Scientist: The target is auracyanin-A from Alphaproteobacteria, and the binder is a nanobody.

Target sequence: MPVRKAPLALAASVIAGMTAGAVAAHSLEVEGEEYAFKPARIEVEAGETVEITFENTGALSHNLEIPRLDVATETIQSGKTATLTVTPDEPGSYEIKCSVPGHAPAGMTGKLVVAE

Starting nanobody, the first parent sequence: QVQLQESGGGLVQAGGSLRLSCAASGSISSNHIVGWYRQAPGKEREFVATILSPDDTYYADSVKGRFTISRDNAKNTVYLQMNSLKPEDTAVYYCAVFLRPPGDGGPADSYWGQGTQVTVSS

Structure prediction before any mutation:
Amino acid sequence: MPVRKAPLALAASVIAGMTAGAVAAHSLEVEGEEYAFKPARIEVEAGETVEITFENTGALSHNLEIPRLDVATETIQSGKTATLTVTPDEPGSYEIKCSVPGHAPAGMTGKLVVAE
Amino acid sequence: QVQLQESGGGLVQAGGSLRLSCAASGSISSNHIVGWYRQAPGKEREFVATILSPDDTYYADSVKGRFTISRDNAKNTVYLQMNSLKPEDTAVYYCAVFLRPPGDGGPADSYWGQGTQVTVSS
């Protein structure tokens, strides 16, 4: 049986577009406990990119939703984490809530305060 | 300190009804959040229903319209009326009571029952 040599002509396509280097995001941590966020109030500057790490330290499932930004984590079980990356542009006080039924009405809410 | 005991579980045919009760040994007041949760074998515990006040109740989508949570604070008892039962409702049902600490929204203390088995046959 003849030995096959595969000719390897590799045309490297150099894409001239540079990926921008990662911009260092302001990192914040929020815990979900039983019917509470800890902290319940976080502050950022308008136009600042923020990575929020949400950890569920309670026994019930929780999520973190910011309705004004139309973002939410998935609902996560005890001991798990999830992240959101947001860049709020308008100053103001944005509601944070757990959207698991009954949690926000029972007091599982917070605020994302966006300063000028 | 609250101790909870569920009762009213059992075997029922699909389409049937059961009423679960959760008796508390300590006072249940308006500052308590009360809920029912369930766990099927091999699955994680899931939310069923919660009650904040007589007119302020919340349900998982899978049970909405079929289950009703209520409580009688004078009897220190919470109920779950389960109608139109389906085989997928088969689980151990737990009641839980959460006491919110006063002030800045710190974590609630929690008290759990031992569970009652509900089995819905097709």
């Amino acid at each position: 049986m003849p030995v096959r040599k595969a000719p390897l002509a590799l045309a490297a396509s150099v894409i001239a577009g540079m990926t921008a280097g990662a911009v260092a995001a302001h990192s914040l941590e929020v815990e979900g406990e039983e019917y509470a966020f800890k902290p319940a109030r976080i502050e950022v500057e308008a136009g600042e990119t923020v990575e929020i790490t949400f950890e569920n330290t309670g026994a019930l499932s929780h999520n973190l939703e910011i309705p004004r930004l139309d973002v939410a984590t998935e609902t996560i079980q005890s001991g798990k984490t999830a992240t959101l990356t947001v860049t709020p542009d308008e100053p103001g006080s944005y509601e944070i809530k757990c959207s698991v039924p009954g949690h926000a009405p029972a007091g599982m809410t917070g605020k994302l305060v966006v300063a000028e | 300190q609250v101790q909870l005991q569920e009762s009213g579980g059992g075997l029922v045919q699909a389409g049937g009804s059961l009423r679960l009760s959760c008796a508390a040994s300590g006072s249940i007041s308006s500052n308590h959040i009360v809920g029912w949760y369930r766990q099927a074998p091999g699955k994680e515990r899931e939310f069923v229903a919660t009650i904040l006040s007589p007119d302020d109740t919340y349900y998982a989508d899978s049970v909405k319209g079929r289950f009703t949570i209520s409580r009688d604070n004078a009897k220190n008892t919470v109920y779950l009326q389960m109608n139109s039962l389906k085989p997928e409702d088969t689980a151990v049902y737990y009641c839980a009571v959460f006491l919110r600490p006063p002030g800045d929204g710190g974590p609630a203390d929690s008290y759990w029952g031992q569970g009652t088995q509900v089995t819905v046959s097709s």

Every structure and every binding outcome we discuss is computed, not measured, so an experiment could disagree. The first candidate carries two substitutions, glutamate in place of Val34 and glycine in place of Pro54. How is the favourability of binding affected?

Colleague: It is predicted to go up, so both substitutions are carried forward into the parent sequence. Counting straight along the binder chain, position 34 is in the first CDR loop and position 54 in the second. Neither residue holds a steady contact with the target before or after. The visible change is elsewhere: the side chain of the binder's Arg100, in the third CDR loop, gains a hydrogen bond to the backbone of the target's Tyr35. That may be part of the gain, but the two substitutions come together and neither can be credited alone.

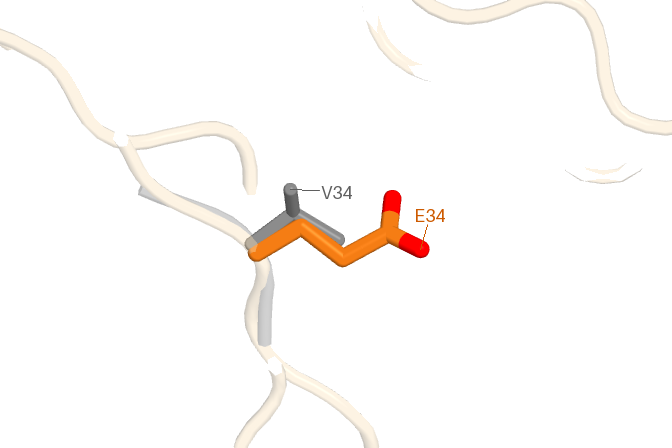
Glutamate in place of the binder's Val34, with the old side chain in gray and the new one in orange; no target residue is close enough to be drawn. These views use one predicted model apiece and draw its polar contacts as dashes; only those that persist from model to model count as bonds in the text.

Scientist: The next candidate puts glycine in place of Asp104. Could that cost the binder some of its grip on the target?

Colleague: No, the predicted grip tightens, and Gly104 joins Glu34 and Gly54 in the parent sequence. Position 104 is in the third CDR loop, yet neither the aspartate nor the glycine makes a steady contact with the target. The substitution removes a negative charge and a side chain, but the contacts don't show why that helps.

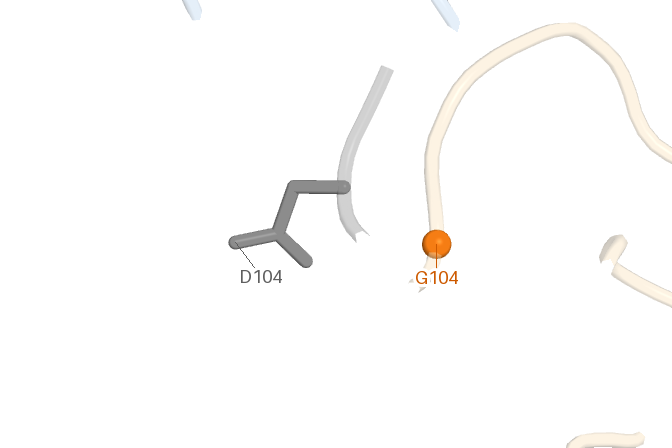
Glycine in place of the binder's Asp104; no target residue is close enough to be drawn.

Scientist: Now tyrosine in place of Phe98. Gain, loss or neutral?

Colleague: Loss, and a large one by prediction, so Phe98 stays. In the parent sequence this third-loop ring rests against the target's Tyr35 and Leu60. With tyrosine, the model no longer settles on a reliable placement. The two side chains differ only by a hydroxyl, so a likely reason is that this largely nonpolar contact tolerates an added polar group poorly.

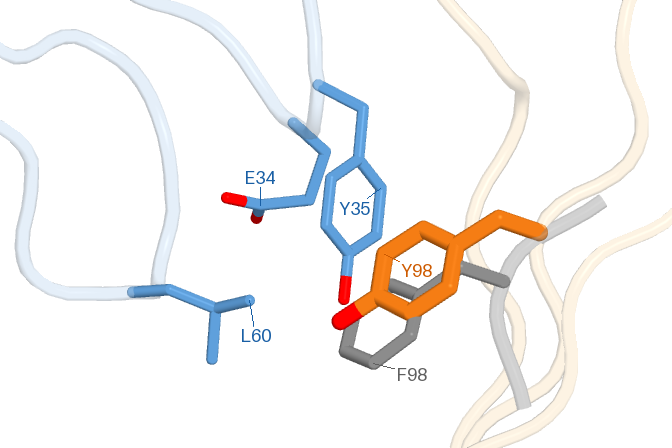
Tyrosine in place of the binder's Phe98, near the target's Glu34, Tyr35 and Leu60.

Scientist: What happens to the favourability of binding with tyrosine in place of Leu52?

Colleague: It is predicted to go down a long way, and the parent sequence is unchanged. Leu52, in the second CDR loop, nestles against the target's Pro105 and Ala106. The tyrosine keeps Ala106, loses Pro105 and touches Gly102 instead. Its larger, more polar side chain probably doesn't fit where the compact leucine did.

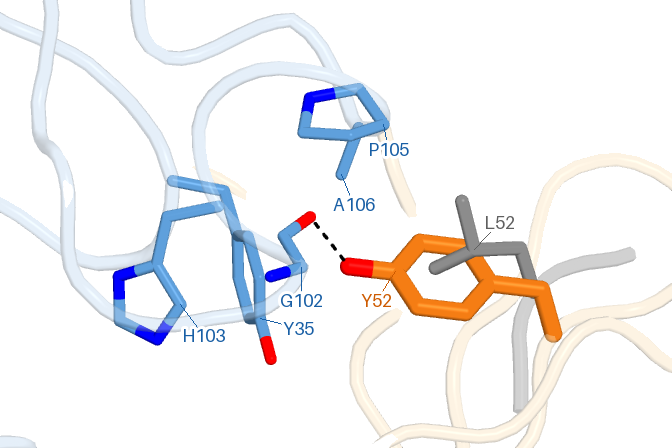
Tyrosine in place of the binder's Leu52, near the target's Tyr35, Gly102, His103, Pro105 and Ala106.

Scientist: The following candidate has glutamate in place of Tyr58 and tyrosine in place of Gly106. Could the pair cost the binder some of its grip?

Colleague: Yes, the grip is predicted to loosen severely, so neither is kept. Tyr58, in the second CDR loop, lies over the target's Pro101, Gly102 and Pro105, while Gly106, in the third, only grazes the target's Ala36. Neither new side chain gets a dependable position. A charged glutamate is a poor substitute for an aromatic ring against two prolines, which may explain much of the loss, but this candidate can't separate it from the bulky tyrosine at 106.

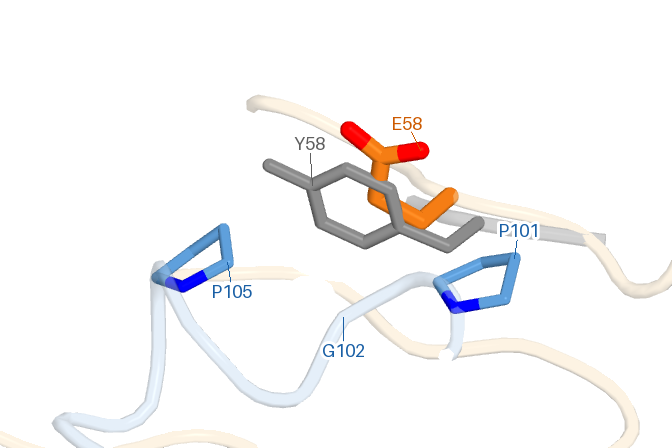
Glutamate in place of the binder's Tyr58, near the target's Pro101, Gly102 and Pro105.

Scientist: Here glutamate in place of Tyr58 comes with valine in place of Ile33. How would you label that candidate?

Colleague: Loss, again predicted to be large, and the parent sequence stands. Ile33, in the first CDR loop, touches the target's Tyr35 and Ala106. Valine is only slightly smaller and just as nonpolar, so the glutamate is the likelier culprit. That remains an inference, because both contacts become uncertain at once and neither substitution is tested alone.

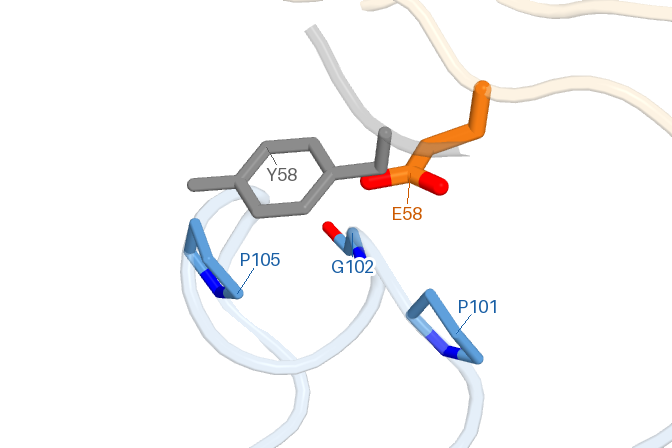
Glutamate in place of the binder's Tyr58, near the target's Pro101, Gly102 and Pro105.

Scientist: Turn to lysine in place of Arg100. Is binding more favourable, less, or unaffected?

Colleague: Essentially unaffected, according to the prediction, and the parent sequence keeps its arginine. The Arg100 side chain hydrogen-bonds to the backbone of the target's Tyr35 and Ala106 and also touches Gly107. Lysine keeps only the bond to the Tyr35 backbone, but it adds contact with Tyr35 itself. Both side chains are long and positively charged, which probably lets one stand in for the other.

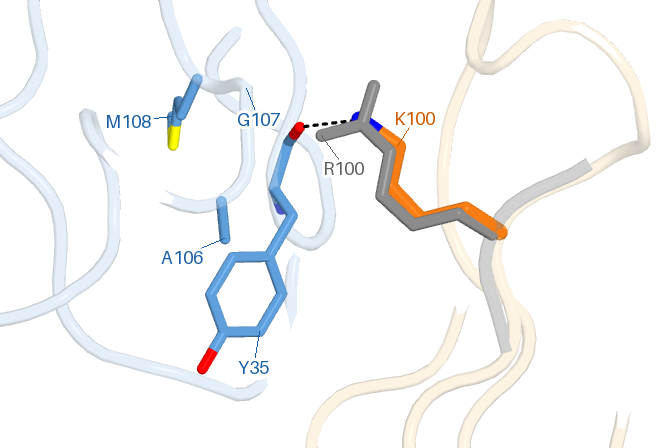
Lysine in place of the binder's Arg100, near the target's Tyr35, Ala106, Gly107 and Met108.

Scientist: Could asparagine in place of Ile33, together with glutamate in place of Pro107, weaken the binder's hold?

Colleague: Yes, the predicted hold weakens drastically, and both substitutions are dropped. Ile33 loses its settled contact with the target's Tyr35 and Ala106, and Pro107, in the third CDR loop, loses its own with the target's Glu33. A glutamate facing another glutamate invites charge repulsion, and asparagine brings polarity to a greasy spot. Either could be responsible; the candidate doesn't say which.

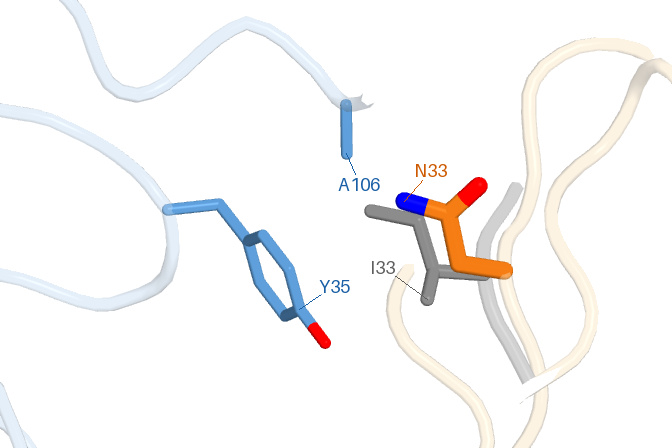
Asparagine in place of the binder's Ile33, laid onto the earlier design's pose, near the target's Tyr35 and Ala106.

Scientist: Next, leucine in place of Ile33 and tryptophan in place of Phe98. Gain, loss or neutral?

Colleague: A large loss, by prediction, with nothing carried forward. These two binder residues share the target's Tyr35, with Ile33 also reaching Ala106 and Phe98 reaching Leu60. Both replacements are nonpolar, yet neither is placed with confidence. Size or shape may matter here as much as greasiness, though the blame can't be divided between them.

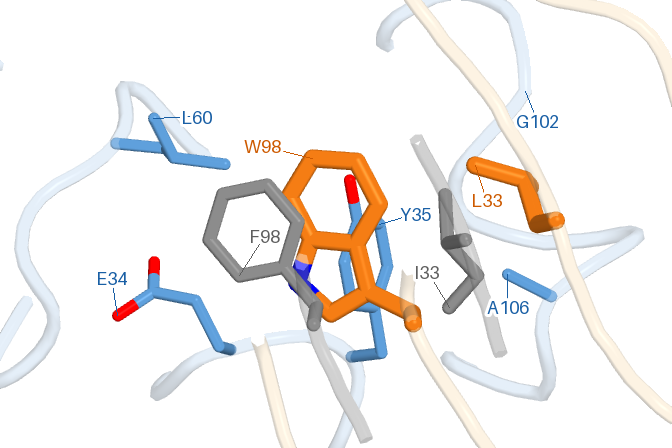
Tryptophan in place of the binder's Phe98 and leucine in place of its Ile33, near the target's Glu34, Tyr35, Leu60, Gly102 and Ala106.

Scientist: How does arginine in place of Tyr58, on its own, affect the favourability of binding?

Colleague: It lowers it greatly, the model predicts, so Tyr58 remains. The dependable contact with the target's Pro101, Gly102 and Pro105 disappears. Arginine is long enough to reach, but it is charged and has no aromatic ring, which probably suits this proline-rich patch badly.

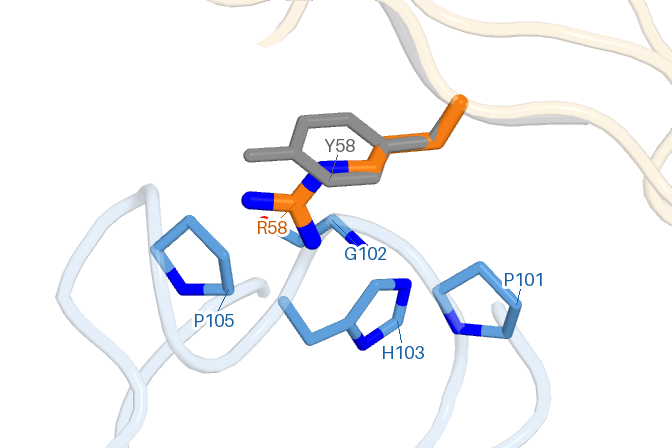
Arginine in place of the binder's Tyr58, laid onto the earlier design's pose, near the target's Pro101, Gly102, His103 and Pro105.

Scientist: Could isoleucine in place of Pro107 cost the binder some of its grip?

Colleague: Yes, a great deal of it, on the predicted ranking, and proline stays. Pro107 sits against the target's Glu33, whereas isoleucine moves its contact to the target's Glu34 and Tyr35. Meanwhile Ile33 of the binder lets go of Ala106, and the backbone hydrogen bond between the binder's Ala108 and the target's Glu34 is lost. A plausible reading is that the larger side chain disturbs its neighbors, and its own new contacts don't make up for that.

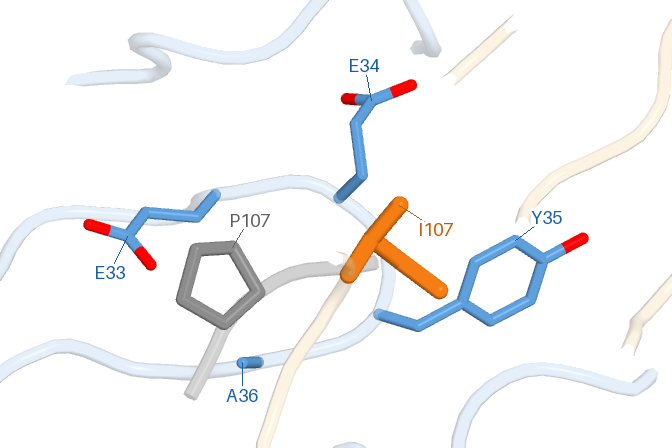
Isoleucine in place of the binder's Pro107, near the target's Glu33, Glu34, Tyr35 and Ala36.

Scientist: Back at position 58, how would you label phenylalanine in place of Tyr58?

Colleague: Neutral, or close to it, in the predictions, so the parent sequence keeps tyrosine. Phenylalanine meets the same target residues, Pro101, Gly102 and Pro105. Only the hydroxyl is gone, which suggests that the ring does most of the work here.

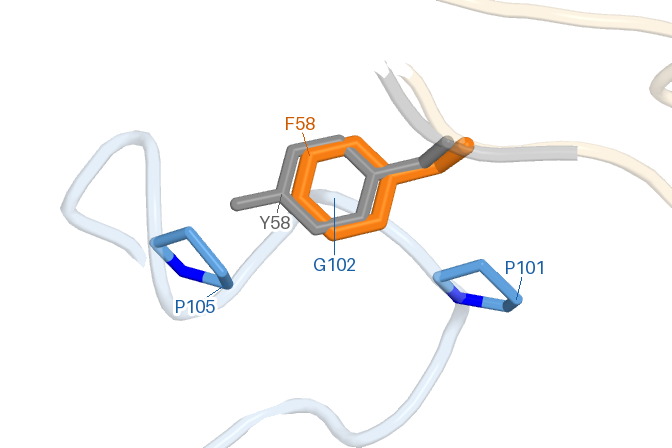
Phenylalanine in place of the binder's Tyr58, near the target's Pro101, Gly102 and Pro105.

Scientist: And isoleucine in place of Tyr58? Does binding become more or less favourable?

Colleague: Much less favourable, as modelled, and the substitution is set aside. The contact with the target's Pro101, Gly102 and Pro105 is no longer reliable. Isoleucine is nonpolar but has no ring, so being greasy doesn't seem to be enough at this position.

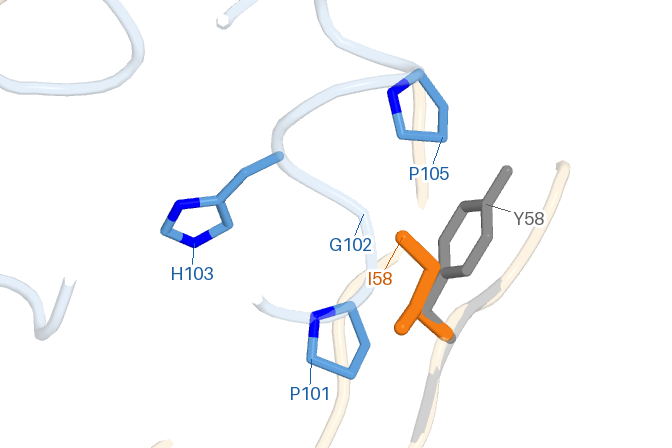
Isoleucine in place of the binder's Tyr58, laid onto the earlier design's pose, near the target's Pro101, Gly102, His103 and Pro105.

Scientist: Could the binder lose grip with asparagine in place of Phe98 and tryptophan in place of Arg100?

Colleague: Yes, the expected loss is large, and the parent sequence is unchanged. Phe98 gives up its settled contact with the target's Tyr35 and Leu60, and Arg100 its hydrogen bonds to the backbone of Tyr35 and Ala106. One substitution puts a polar group where a nonpolar ring was, and the other puts a ring where a positive charge was. Both look unfavorable, but their shares can't be separated.

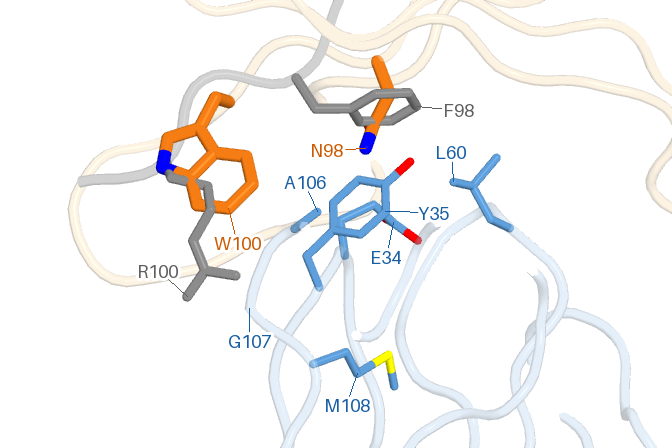
Tryptophan in place of the binder's Arg100 and asparagine in place of its Phe98, near the target's Glu34, Tyr35, Leu60, Ala106, Gly107 and Met108.

Scientist: What label goes on serine in place of Arg100, with nothing else altered?

Colleague: Loss, and a large one in the predictions, so arginine stays. The hydrogen bonds to the backbone of the target's Tyr35 and Ala106 are no longer confidently modelled. Serine is polar but short and uncharged, and it probably can't reach what arginine and lysine can.

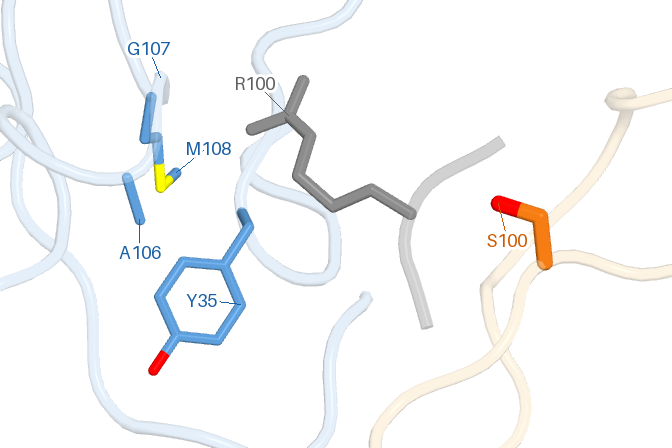
Serine in place of the binder's Arg100, laid onto the earlier design's pose, near the target's Tyr35, Ala106, Gly107 and Met108.

Scientist: Now tryptophan in place of Ile33 with alanine in place of Phe98. Which way does the favourability go?

Colleague: Sharply down, by prediction, and neither substitution is kept. The pair makes position 33 much bulkier and strips position 98 of its ring. The contacts with the target's Tyr35, Leu60 and Ala106 all become uncertain. The swap in size doesn't appear to balance out, although which half hurts more is unknown.

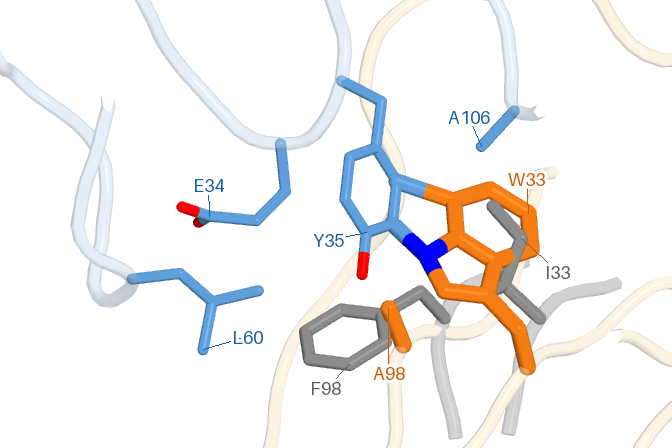
Tryptophan in place of the binder's Ile33 and alanine in place of its Phe98, near the target's Glu34, Tyr35, Leu60 and Ala106.

Scientist: Could glutamine in place of Thr50, plus phenylalanine in place of Tyr59, cost the binder some of its grip?

Colleague: Yes, a large part of it, the predictions say, and both are left out. That is surprising from the contacts alone. Thr50 and Tyr59 make only slight contact with the target, while Gln50 hydrogen-bonds to the target's Tyr35 and to the backbone of Gly102. Even the binder's Tyr37 gains a hydrogen bond to Tyr35. The contacts don't explain the loss, and they warn against judging a candidate by its hydrogen bonds alone.

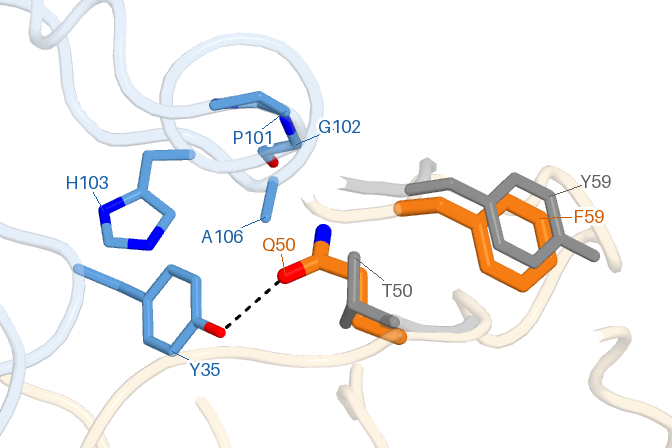
Glutamine in place of the binder's Thr50 and phenylalanine in place of its Tyr59, near the target's Tyr35, Pro101, Gly102, His103 and Ala106.

Scientist: Take phenylalanine in place of Tyr58 along with threonine in place of Arg100. Gain, loss or neutral?

Colleague: Loss, and the predicted drop is large, so the parent sequence holds. Phenylalanine at 58 is about neutral by itself, so the threonine probably accounts for most of the damage. Like serine, it is short and uncharged. Still, threonine isn't tested alone, and the model is unsure of both side chains.

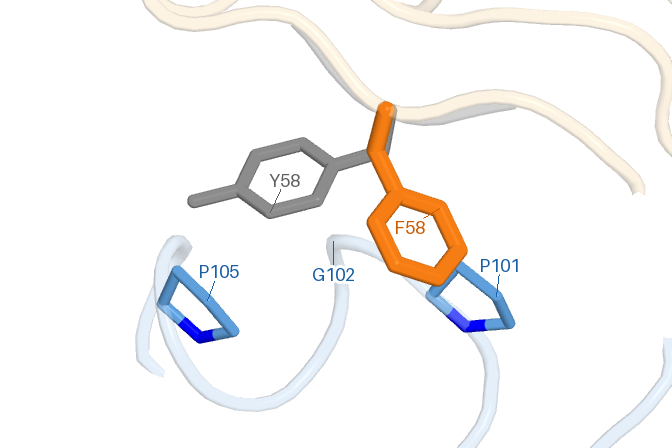
Phenylalanine in place of the binder's Tyr58, laid onto the earlier design's pose, near the target's Pro101, Gly102 and Pro105.

Scientist: Which sequence stands as the best overall?

Colleague: The parent sequence with Glu34, Gly54 and Gly104. It is predicted to bind far better than the starting nanobody, and its modelled interface is confident.

Best sequence: QVQLQESGGGLVQAGGSLRLSCAASGSISSNHIEGWYRQAPGKEREFVATILSGDDTYYADSVKGRFTISRDNAKNTVYLQMNSLKPEDTAVYYCAVFLRPPGGGGPADSYWGQGTQVTVSS

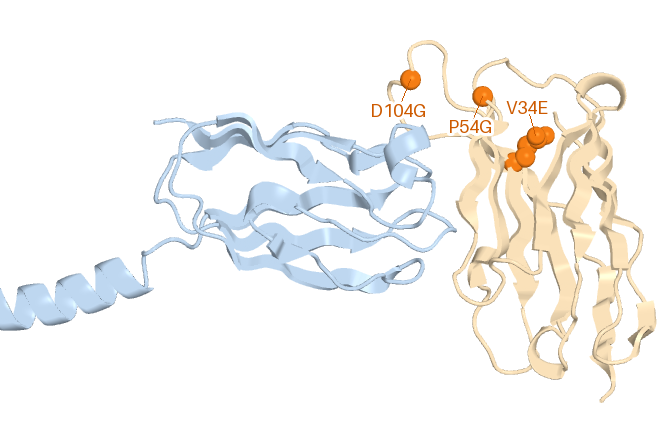
The whole final complex, with the target in pale blue, the binder in pale orange, and the side chains that differ from the start as orange spheres.

Scientist: So what does this target want from a binder?

Colleague: The predictions favor a mostly nonpolar surface with one long, positively charged side chain. At position 58 they favor an aromatic ring against the target's Pro101, Gly102 and Pro105: tyrosine and phenylalanine do about equally well, while arginine and isoleucine fail alone and glutamate fails in both pairings. At position 100 they favor arginine or lysine, able to reach the backbone of the target's Tyr35. Serine fails there, and threonine and tryptophan fail in company.

Scientist: And the greasy positions?

Colleague: Phenylalanine is favored at 98, against Tyr35 and Leu60, since even tyrosine is much worse. Leucine is favored at 52, beside Pro105 and Ala106, though only tyrosine is tried against it. Proline is favored at 107, next to Glu33; isoleucine fails there alone, and glutamate fails in a pair. Isoleucine at 33 looks worth keeping, but every replacement there comes with a second substitution, so that lesson is less certain.

Scientist: What else should a designer avoid?

Colleague: Disturbing the backbone hydrogen bond between the binder's Ala108 and the target's Glu34 is a risk, since it is missing in the poor Pro107 candidate. Changing Thr50 and Tyr59 together is also disfavored, for reasons the contacts don't reveal. The binder's Tyr37, Glu44, Phe47 and Trp112 also touch the target, but they are never varied, so their importance is open. Finally, both predicted improvements come from positions without steady target contact. The predictions therefore favor preserving the central contacts and looking for gains around them.